# Design review: an antibody Fv against an FHA domain-containing protein

The target is an FHA domain-containing protein from an uncultured Acetatifactor species.

Target sequence: MIGRKSGQGIPIQIEVYAGRCRNKTASLELHDRLTIGSAADCDIIFDDSEVAPLHSCIRVDGDQVYIEDLGSPQGTALNGMRIQGQNRLRSGETISIGPVEFGLRYARPERGIV

Starting Fv, with heavy (H:) and light (L:) chains each numbered sequentially: VH: QVQLQESGGGLVQPRGSLKLSCAASGFTFSDYWMNWVRQAPGKGLEWVARISSKEFSYATYYADSVRDRFTISRDDSQSMLYLQMNNLKTEDTGIYYCVRLNNNNQLDYWGQGTTLTVSS VL: DIQLTQSPSSLAVSAGEKVTMNCKSSQNDEDGIDYETDVAWYRQKPGQSPKLLIYWDDTRYSGVPDRFTGSGSGTDFTLTISSVQAEDLAVYYCKQNFYPPTFGGGTKLEIK

Predicted starting complex, target first:
């Protein structure tokens, strides 16, 4: 998290293309990880029987953002290709979990050099 | 080598219908999401529609300008992409490209295009 | 929807000269945060379909000559051609990848 103070999250915006998100995501921030699934305690909740209770997560590792599949039966795909465990997540990419599809953007940490 | 070849363009009157086809070869068609992109004469590019792979239940996506009038579909056994266009308007005139979406979320291979003219 | 504004709309240069063209994204929202997107660049020669040149802002697509360089981030993006050749006569489009994907209006490059 270059350019952010300790304890400050990375702002996240999602846009659902297919499926139904059950919770508000307007002020969502990534501090260490955000969970995605059908369980009520996930950070991003999709109401679908083909979405595992704890399906995938978005996480920070160093100065990079990753998408990780948490052993879901249906798997996690990035831009239409199933990932193996985890993959680097670039802002603006499309994530698919079962029949659910959504785009995700995040704000780049302030560095002054891009 | 990836090849995409569109066909089925032509001259149609307003409120008419036309179905475009795209034959794909040189890659495993069923693994890839596919798109239509159009270009009005002397104008820029406009994304029109997208269809996912079988793994993603052939989900369909449309630009607002064509929603409810156009239907994208595919036949993986024949490696074919289609665009059914109904209730055509003069602003639908242009070159229609069949385009592959790759795993980096990029429109990386484009066909040669087929021309639709909607004119009274 | 994210809108892309390209500038200049057209330009003419002599072969061997350096060319720079720009793409600026605008966001329709919301909380005042500048969310990132990535930009791709396409070349469309007269009578041909677009060809991908650059993706992820600055990554050359396979087979693209190194005279083409993409740069920029956030909302401001640049395509540079270090030494223009005759075959570079084309319209150049930027595209952003966030749904729905949108293209800039294009920059027409002519060779004197």
């Amino acid at each position: 998290m270059i350019g952010r103070k300790s304890g400050q999250g990375i702002p996240i915006q999602i846009e659902v293309y297919a499926g139904r998100c059950r919770n508000k995501t307007a002020s969502l921030e990534l501090h260490d990880r955000l969970t995605i699934g059908s369980a009520a305690d996930c950070d991003i909740i999709f109401d679908d029987s083909e979405v595992a209770p704890l399906h995938s997560c978005i996480r920070v590792d160093g100065d990079q953002v990753y998408i990780e599949d948490l052993g879901s039966p249906q798997g996690t795909a990035l831009n239409g290709m199933r990932i193996q465990g985890q993959n680097r997540l670039r802002s603006g990419e499309t994530i698919s979990i079962g029949p659910v599809e959504f785009g995700l953007r995040y704000a780049r940490p302030e560095r002054g050099i891009v | 080598q990836v090849q995409l070849q569109e066909s089925g363009g032509g001259l149609v009157q307003p409120r008419g219908s036309l179905k475009l086809s795209c034959a794909a070869s040189g890659f495993t068609f069923s693994d890839y999401w596919m798109n239509w992109v159009r270009q009005a004469p002397g104008k820029g590019l406009e994304w029109v529609a997208r269809i996912s792979s079988k793994e993603f239940s052939y989900a369909t996506y449309y630009a607002d300008s064509v929603r409810d009038r156009f239907t994208i579909s595919r036949d993986d056994s024949q490696s074919m992409l289609y665009l059914q266009m109904n209730n055509l308007k003069t602003e639908d005139t242009g070159i229609y490209y069949c385009v592959r979406l790759n795993n980096n979320n990029q429109l990386d291979y484009w066909g040669q295009g087929t021309t639709l003219t909607v004119s009274s | 929807d994210i809108q892309l504004t390209q500038s200049p709309s057209s330009l003419a240069v002599s072969a061997g000269e350096k060319v720079t063209m720009n793409c600026k994204s605008s966001q329709n929202d919301e909380d005042g945060i500048d969310y990132e997107t990535d930009v791709a660049w396409y070349r469309q020669k007269p009578g041909q379909s677009p060809k991908l040149l650059i993706y992820w802002d600055d990554t050359r697509y396979s087979g693209v000559p190194d005279r083409f360089t993409g740069s920029g981030s956030g909302t401001d993006f640049t395509l540079t051609i270090s030494s223009v050749q005759a075959e570079d006569l084309a319209v150049y489009y930027c595209k952003q990848n966030f749904y729905p994907p949108t293209f800039g209006g294009g920059t027409k490059l002519e060779i004197k």

All structures here are predicted, and each effect comes from comparing computed interfaces rather than from measurement.

## 1. H:N104→I and L:Y99→D

Together, H:N104→I in CDR-H3 and L:Y99→D in CDR-L3 weaken predicted binding to the target. One makes a polar position hydrophobic, and the other trades an aromatic ring for a carboxylate. Neither this variant nor the starting design docks reliably, and the two effects cannot be separated. The starting design remains the baseline, the best design so far.

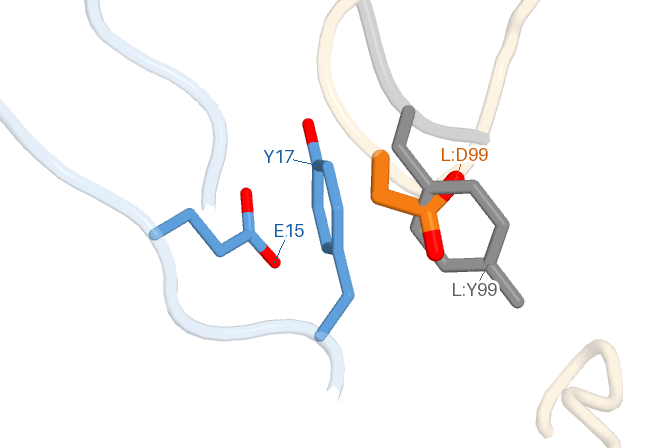
L:Y99→D near target E15 and Y17, with the old side chain in gray, the new one in orange and target residues in blue. Dashes in these pictures mark polar contacts in a single prediction; some don't hold up in repeat predictions, and the text doesn't count them.

## 2. L:W56→D

In the CDR-L2 mutant L:W56→D, predicted target binding is diminished. Aspartate offers much less packing surface than tryptophan and is costlier to bury. That may be the reason, but without a dependable pose it is only an inference. The tryptophan stays.

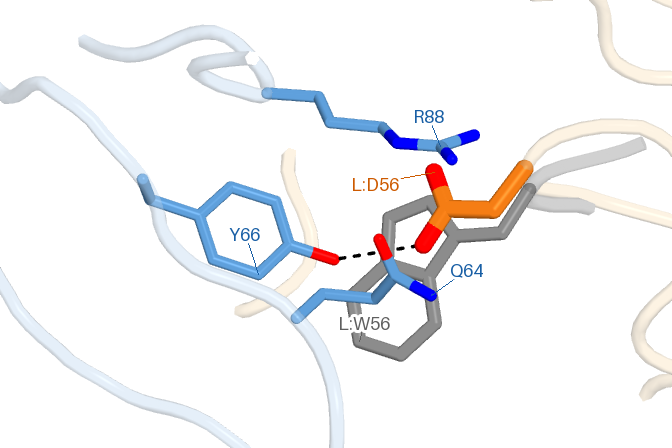
L:W56→D with target Q64, Y66 and R88, the old binder overlaid on the new pose.

## 3. L:D31→V

The L:D31→V variant is set against the baseline, and its predicted binding is inferior. The substitution replaces a charge in the acidic CDR-L1 loop with a branched hydrophobic group. The Fv's placement remains uncertain, so no contact explains the decline, and the aspartate is retained.

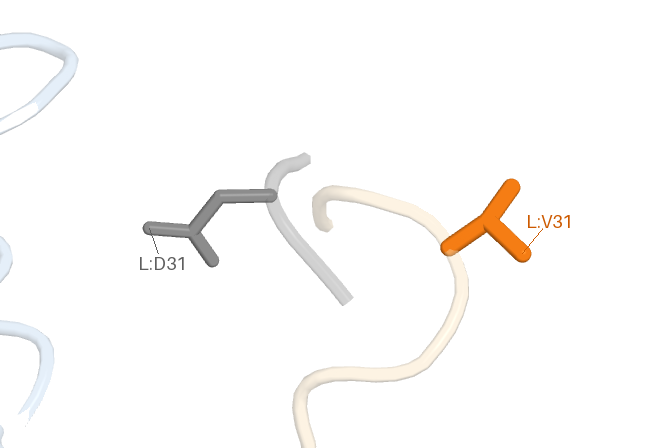
L:D31→V, the old binder overlaid on the new pose, with no target residue near enough to draw.

## 4. L:E36→K and L:N97→A

Pairing L:E36→K in CDR-L1 with L:N97→A in CDR-L3 weakens modelled binding. The first reverses a charge and the second removes an amide capable of hydrogen bonding. Either could be responsible, and neither position has an identifiable target partner at this stage. Both are dropped.

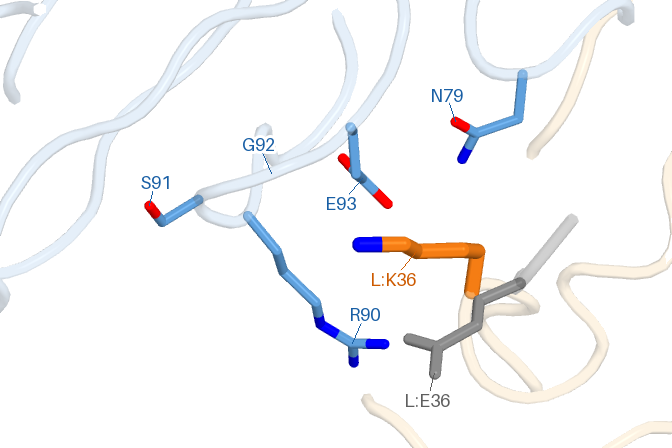
L:E36→K with target N79, R90, S91, G92 and E93, the old binder overlaid on the new pose.

## 5. L:Y35→H

With L:Y35→H in CDR-L1, computed target binding is diminished. Histidine keeps a ring at this position, though a smaller and more polar one. A need for tyrosine's larger surface is plausible, but the complex is too poorly defined to show it. The baseline keeps its tyrosine.

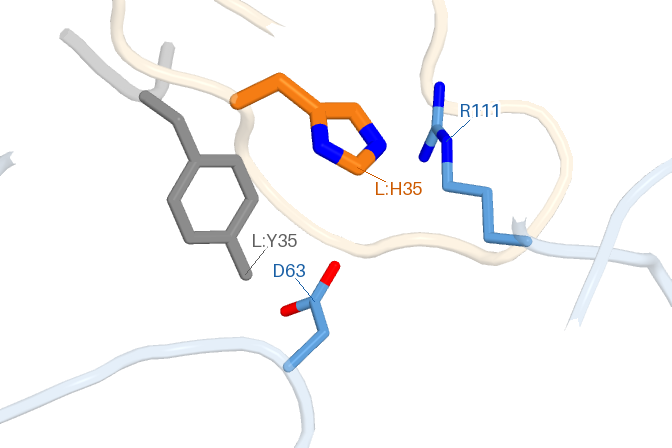
L:Y35→H with target D63 and R111, the old binder overlaid on the new pose.

## 6. L:N97→D

Compared with the baseline, the L:N97→D variant is predicted to be the inferior binder. Aspartate nearly preserves the shape of this CDR-L3 residue while adding a charge and removing a hydrogen-bond donor. No trustworthy contacts show which difference matters, and the substitution is set aside.

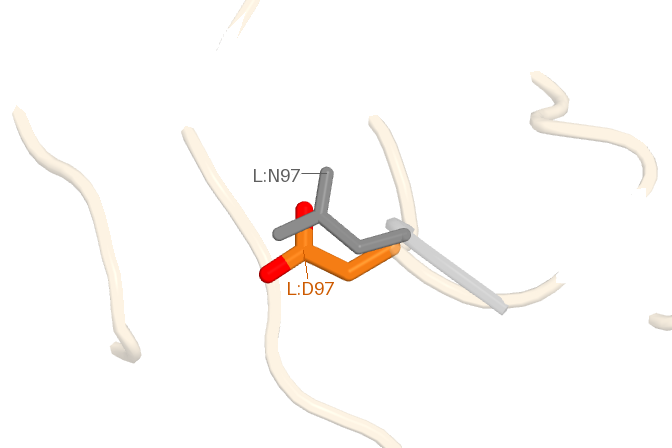
L:N97→D, the old binder overlaid on the new pose, with no target residue within drawing range.

## 7. L:E30→N and L:D34→W

The CDR-L1 substitutions L:E30→N and L:D34→W together weaken predicted binding. The loop loses negative charge at both sites and gains a bulky indole, yet the Fv still finds no settled position on the target. The loss cannot be assigned to either substitution, and neither is kept.

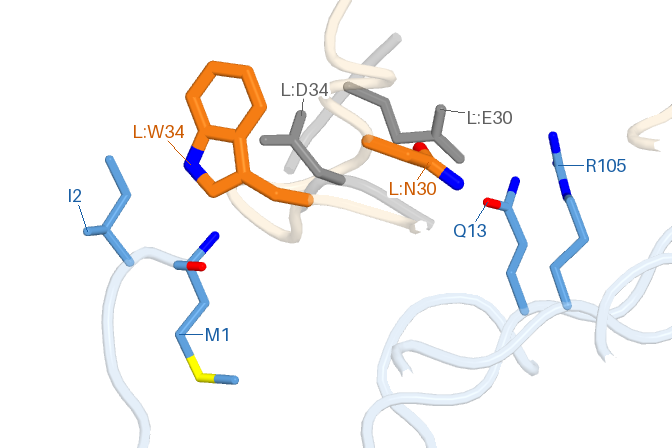
L:D34→W and L:E30→N with target M1, I2, Q13 and R105.

## 8. L:D34→Y

For the mutant L:D34→Y, modelled target binding is diminished. As in step 7, an aromatic residue replaces this CDR-L1 aspartate, here without an accompanying change. The loop may prefer a small or acidic residue at this site, although the docking is too uncertain to say why. The baseline stands.

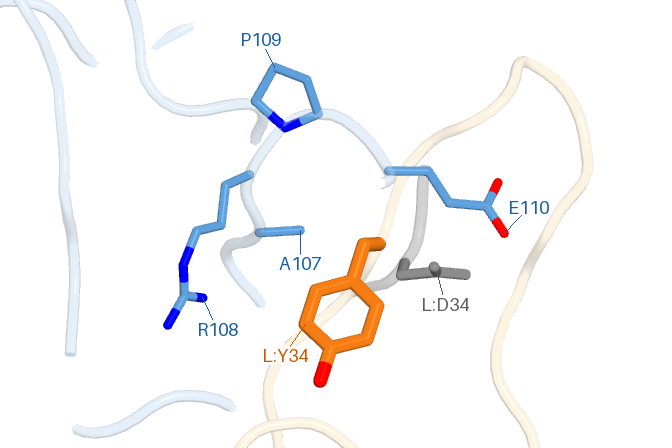
L:D34→Y with target A107, R108, P109 and E110.

## 9. L:G32→D and L:Y35→F

The variant carrying L:G32→D and L:Y35→F is set against the baseline, and its computed binding is inferior. CDR-L1 exchanges a flexible glycine for another acid and loses the tyrosine hydroxyl. With no credible binding geometry before or after, the cause is unresolved. Both are discarded.

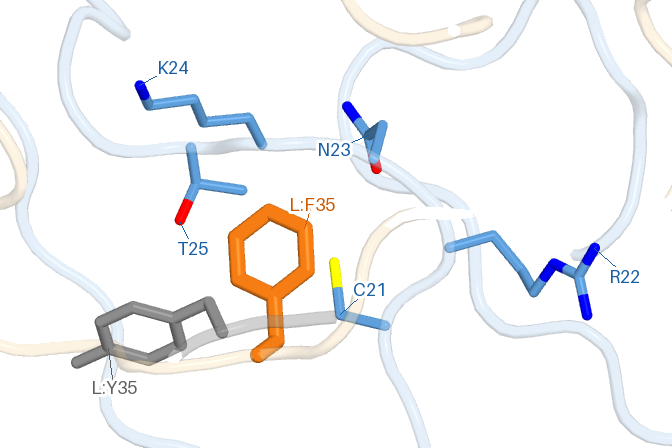
L:Y35→F with target C21, R22, N23, K24 and T25, the old binder overlaid on the new pose.

## 10. H:S57→N

In CDR-H2, H:S57→N greatly strengthens predicted binding to the target. The Fv now adopts a defined pose, although H:N57 itself makes no persistent contact with the target. Direct contacts therefore do not explain the gain. The asparagine may instead favor a loop conformation that presents its neighbors well. This variant becomes the baseline.

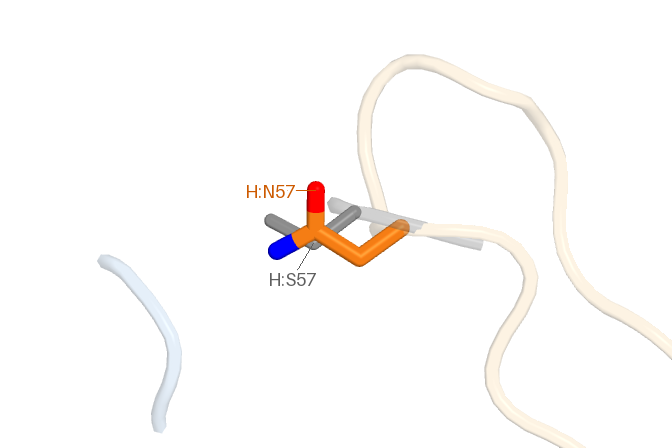
H:S57→N, with no target residue close enough to show.

## 11. L:W56→K

In the mutant L:W56→K, predicted target binding is sharply diminished. The baseline's CDR-L2 tryptophan lies against target R90, whereas with lysine the Fv loses its defined pose. An indole is a good partner for arginine's flat, cationic group, while lysine brings a like charge. Because aspartate also fares worse in step 2, loss of the ring is a likelier common cause than charge sign. L:W56 is retained.

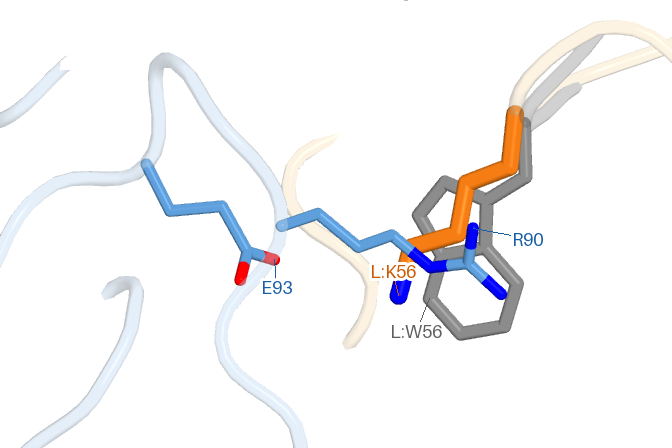
L:W56→K with target R90 and E93, the variant overlaid on the earlier design's pose.

## 12. L:T37→M

Set against the baseline, the L:T37→M variant is about equal in predicted binding. The CDR-L1 threonine only grazes target S91, and methionine finds no lasting partner. Elsewhere, L:N97 gains a hydrogen bond to the backbone of target S91, while L:Q27 loses its hydrogen bond to target R105 and L:F98 comes away from target G103. These shifts appear to offset each other, and the baseline is unchanged.

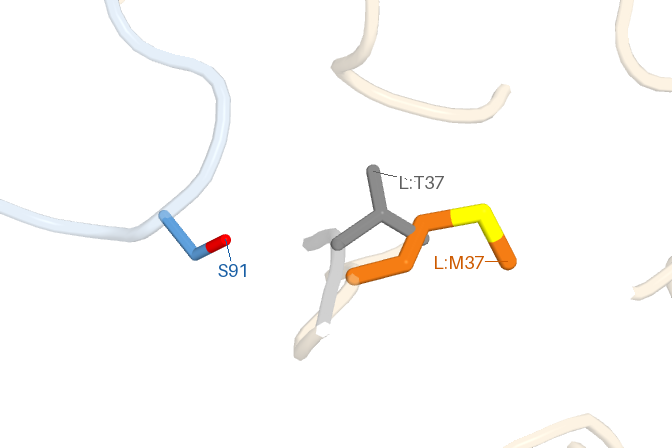
L:T37→M beside target S91.

## 13. H:S52→E

The CDR-H2 substitution H:S52→E greatly strengthens modelled binding. The serine has no stable target contact, and the glutamate sits near target E101, a pairing of like charges that would ordinarily be unfavorable.

That contact does not explain the improvement, which may arise elsewhere: H:W33 now rests against target N79, and L:S73 gains a hydrogen bond to target R108. Changes on both chains suggest an adjustment in how the whole Fv sits. H:E52 joins H:N57 in the baseline.

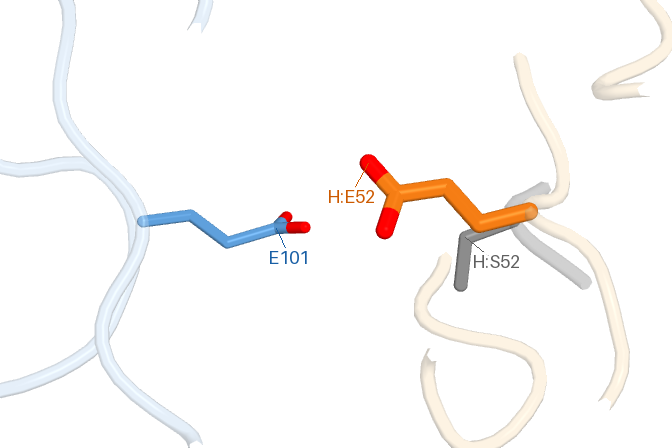
H:S52→E beside target E101.

## 14. H:F56→H

With H:F56→H in CDR-H2, computed target binding is essentially preserved. Phenylalanine covers the small target residues A77, G80 and S96. Histidine keeps only the packing against G80, but adds a hydrogen bond to its backbone. Meanwhile H:N105 comes against target E93, L:S73 loses its bond to target R108, and L:F98 leaves target G103. The new contacts may compensate for those lost, but they bring no net advantage, so H:F56 stays.

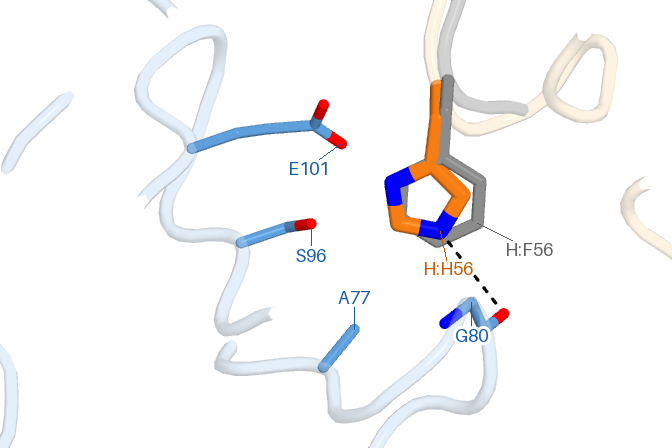
H:F56→H with target A77, G80, S96 and E101.

## 15. L:F98→D

The L:F98→D variant is compared with the baseline, and its predicted binding is nearly indistinguishable. This CDR-L3 phenylalanine spans target G92, G103, L104 and R105. Aspartate retains contact only with R105, with which it forms a salt bridge. L:D29 also gains a salt bridge to that arginine, while L:I2 stops packing against it. Charge pairing seems to make up for the lost aromatic surface without bettering it. The baseline keeps L:F98.

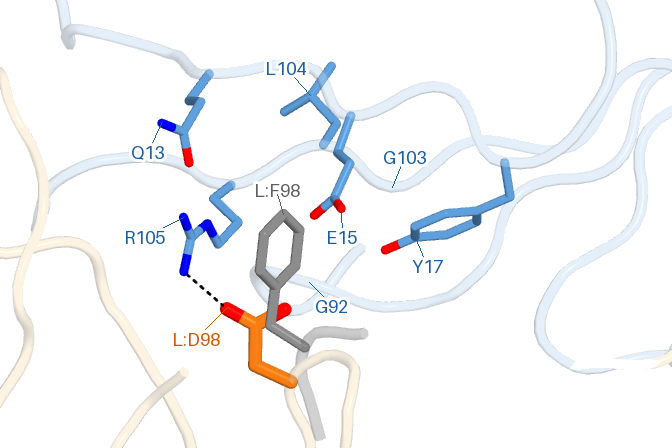
L:F98→D with target Q13, E15, Y17, G92, G103, L104 and R105.

## 16. H:L101→Q and L:Y99→F

Combining H:L101→Q in CDR-H3 with L:Y99→F in CDR-L3 strengthens predicted binding. Neither leucine nor glutamine at H:101 engages the target consistently. L:F99 keeps the tyrosine's packing against target Y17 and adds a hydrogen bond to it from the binder's backbone. L:E36 gains a hydrogen bond to the backbone of target R108, while L:S73 loses its bond to that residue.

Removing the hydroxyl may let CDR-L3 settle more favorably, but an indirect effect of the glutamine is also possible. The gain belongs to the pair, and both are carried forward.

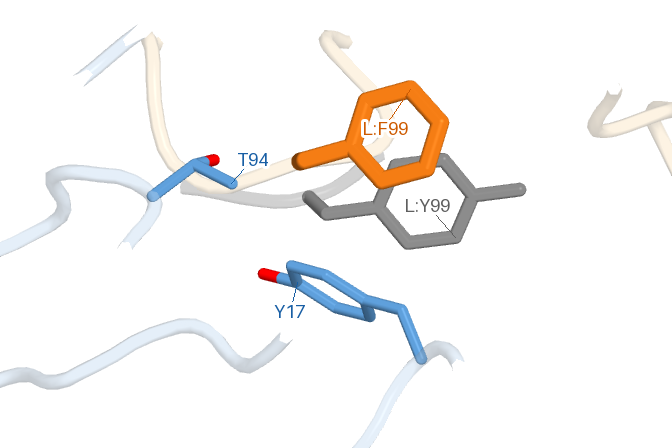
L:Y99→F with target Y17 and T94.

## The resulting design

The best design carries H:S52→E, H:S57→N, H:L101→Q and L:Y99→F. Its interface is modelled with confidence, and its predicted binding is far better than that of the starting Fv.

Final sequence: VH: QVQLQESGGGLVQPRGSLKLSCAASGFTFSDYWMNWVRQAPGKGLEWVARIESKEFNYATYYADSVRDRFTISRDDSQSMLYLQMNNLKTEDTGIYYCVRQNNNNQLDYWGQGTTLTVSS VL: DIQLTQSPSSLAVSAGEKVTMNCKSSQNDEDGIDYETDVAWYRQKPGQSPKLLIYWDDTRYSGVPDRFTGSGSGTDFTLTISSVQAEDLAVYYCKQNFFPPTFGGGTKLEIK

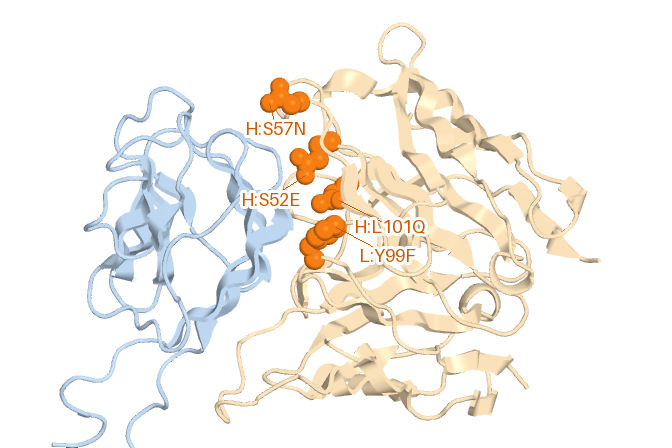
The final complex, with the target in pale blue, the binder in pale orange and side chains that differ from the start as orange spheres.

## What this target wants from a binder

The predictions favor aromatic side chains spread across the target's strands and adjoining loops. On the heavy chain, H:W33 covers target N79, G80 and T94, and H:F56 covers target A77, G80 and S96. Framework residue H:Y61 meets target Y17 and hydrogen-bonds to target E101. On the light chain, L:Y35 lies across target P11 to Q13, R105 and Y106. L:W56 rests on target R90, L:F98 on the patch around target G103 and R105, and L:F99 on target Y17.

The models also pair acids with the target's loop arginines, H:E55 with R82 and L:E36 with R108, and L:E36 makes backbone hydrogen bonds to target S91 and Y106. In CDR-H3, H:N103 and H:N105 contact target M81 and N79, respectively.

The largest predicted gains come from H:N57 and H:E52, apparently indirectly, so both are worth keeping, as is the pair H:Q101 and L:F99. Histidine at H:56, aspartate at L:98 and methionine at L:37 are each tolerated without clear benefit.

The clearest thing to avoid is a charged replacement for L:W56. The predictions also disfavor histidine at L:35, aspartate at L:97, and hydrophobic or aromatic replacements for L:D31 and L:D34, though that evidence comes from designs without a reliable pose.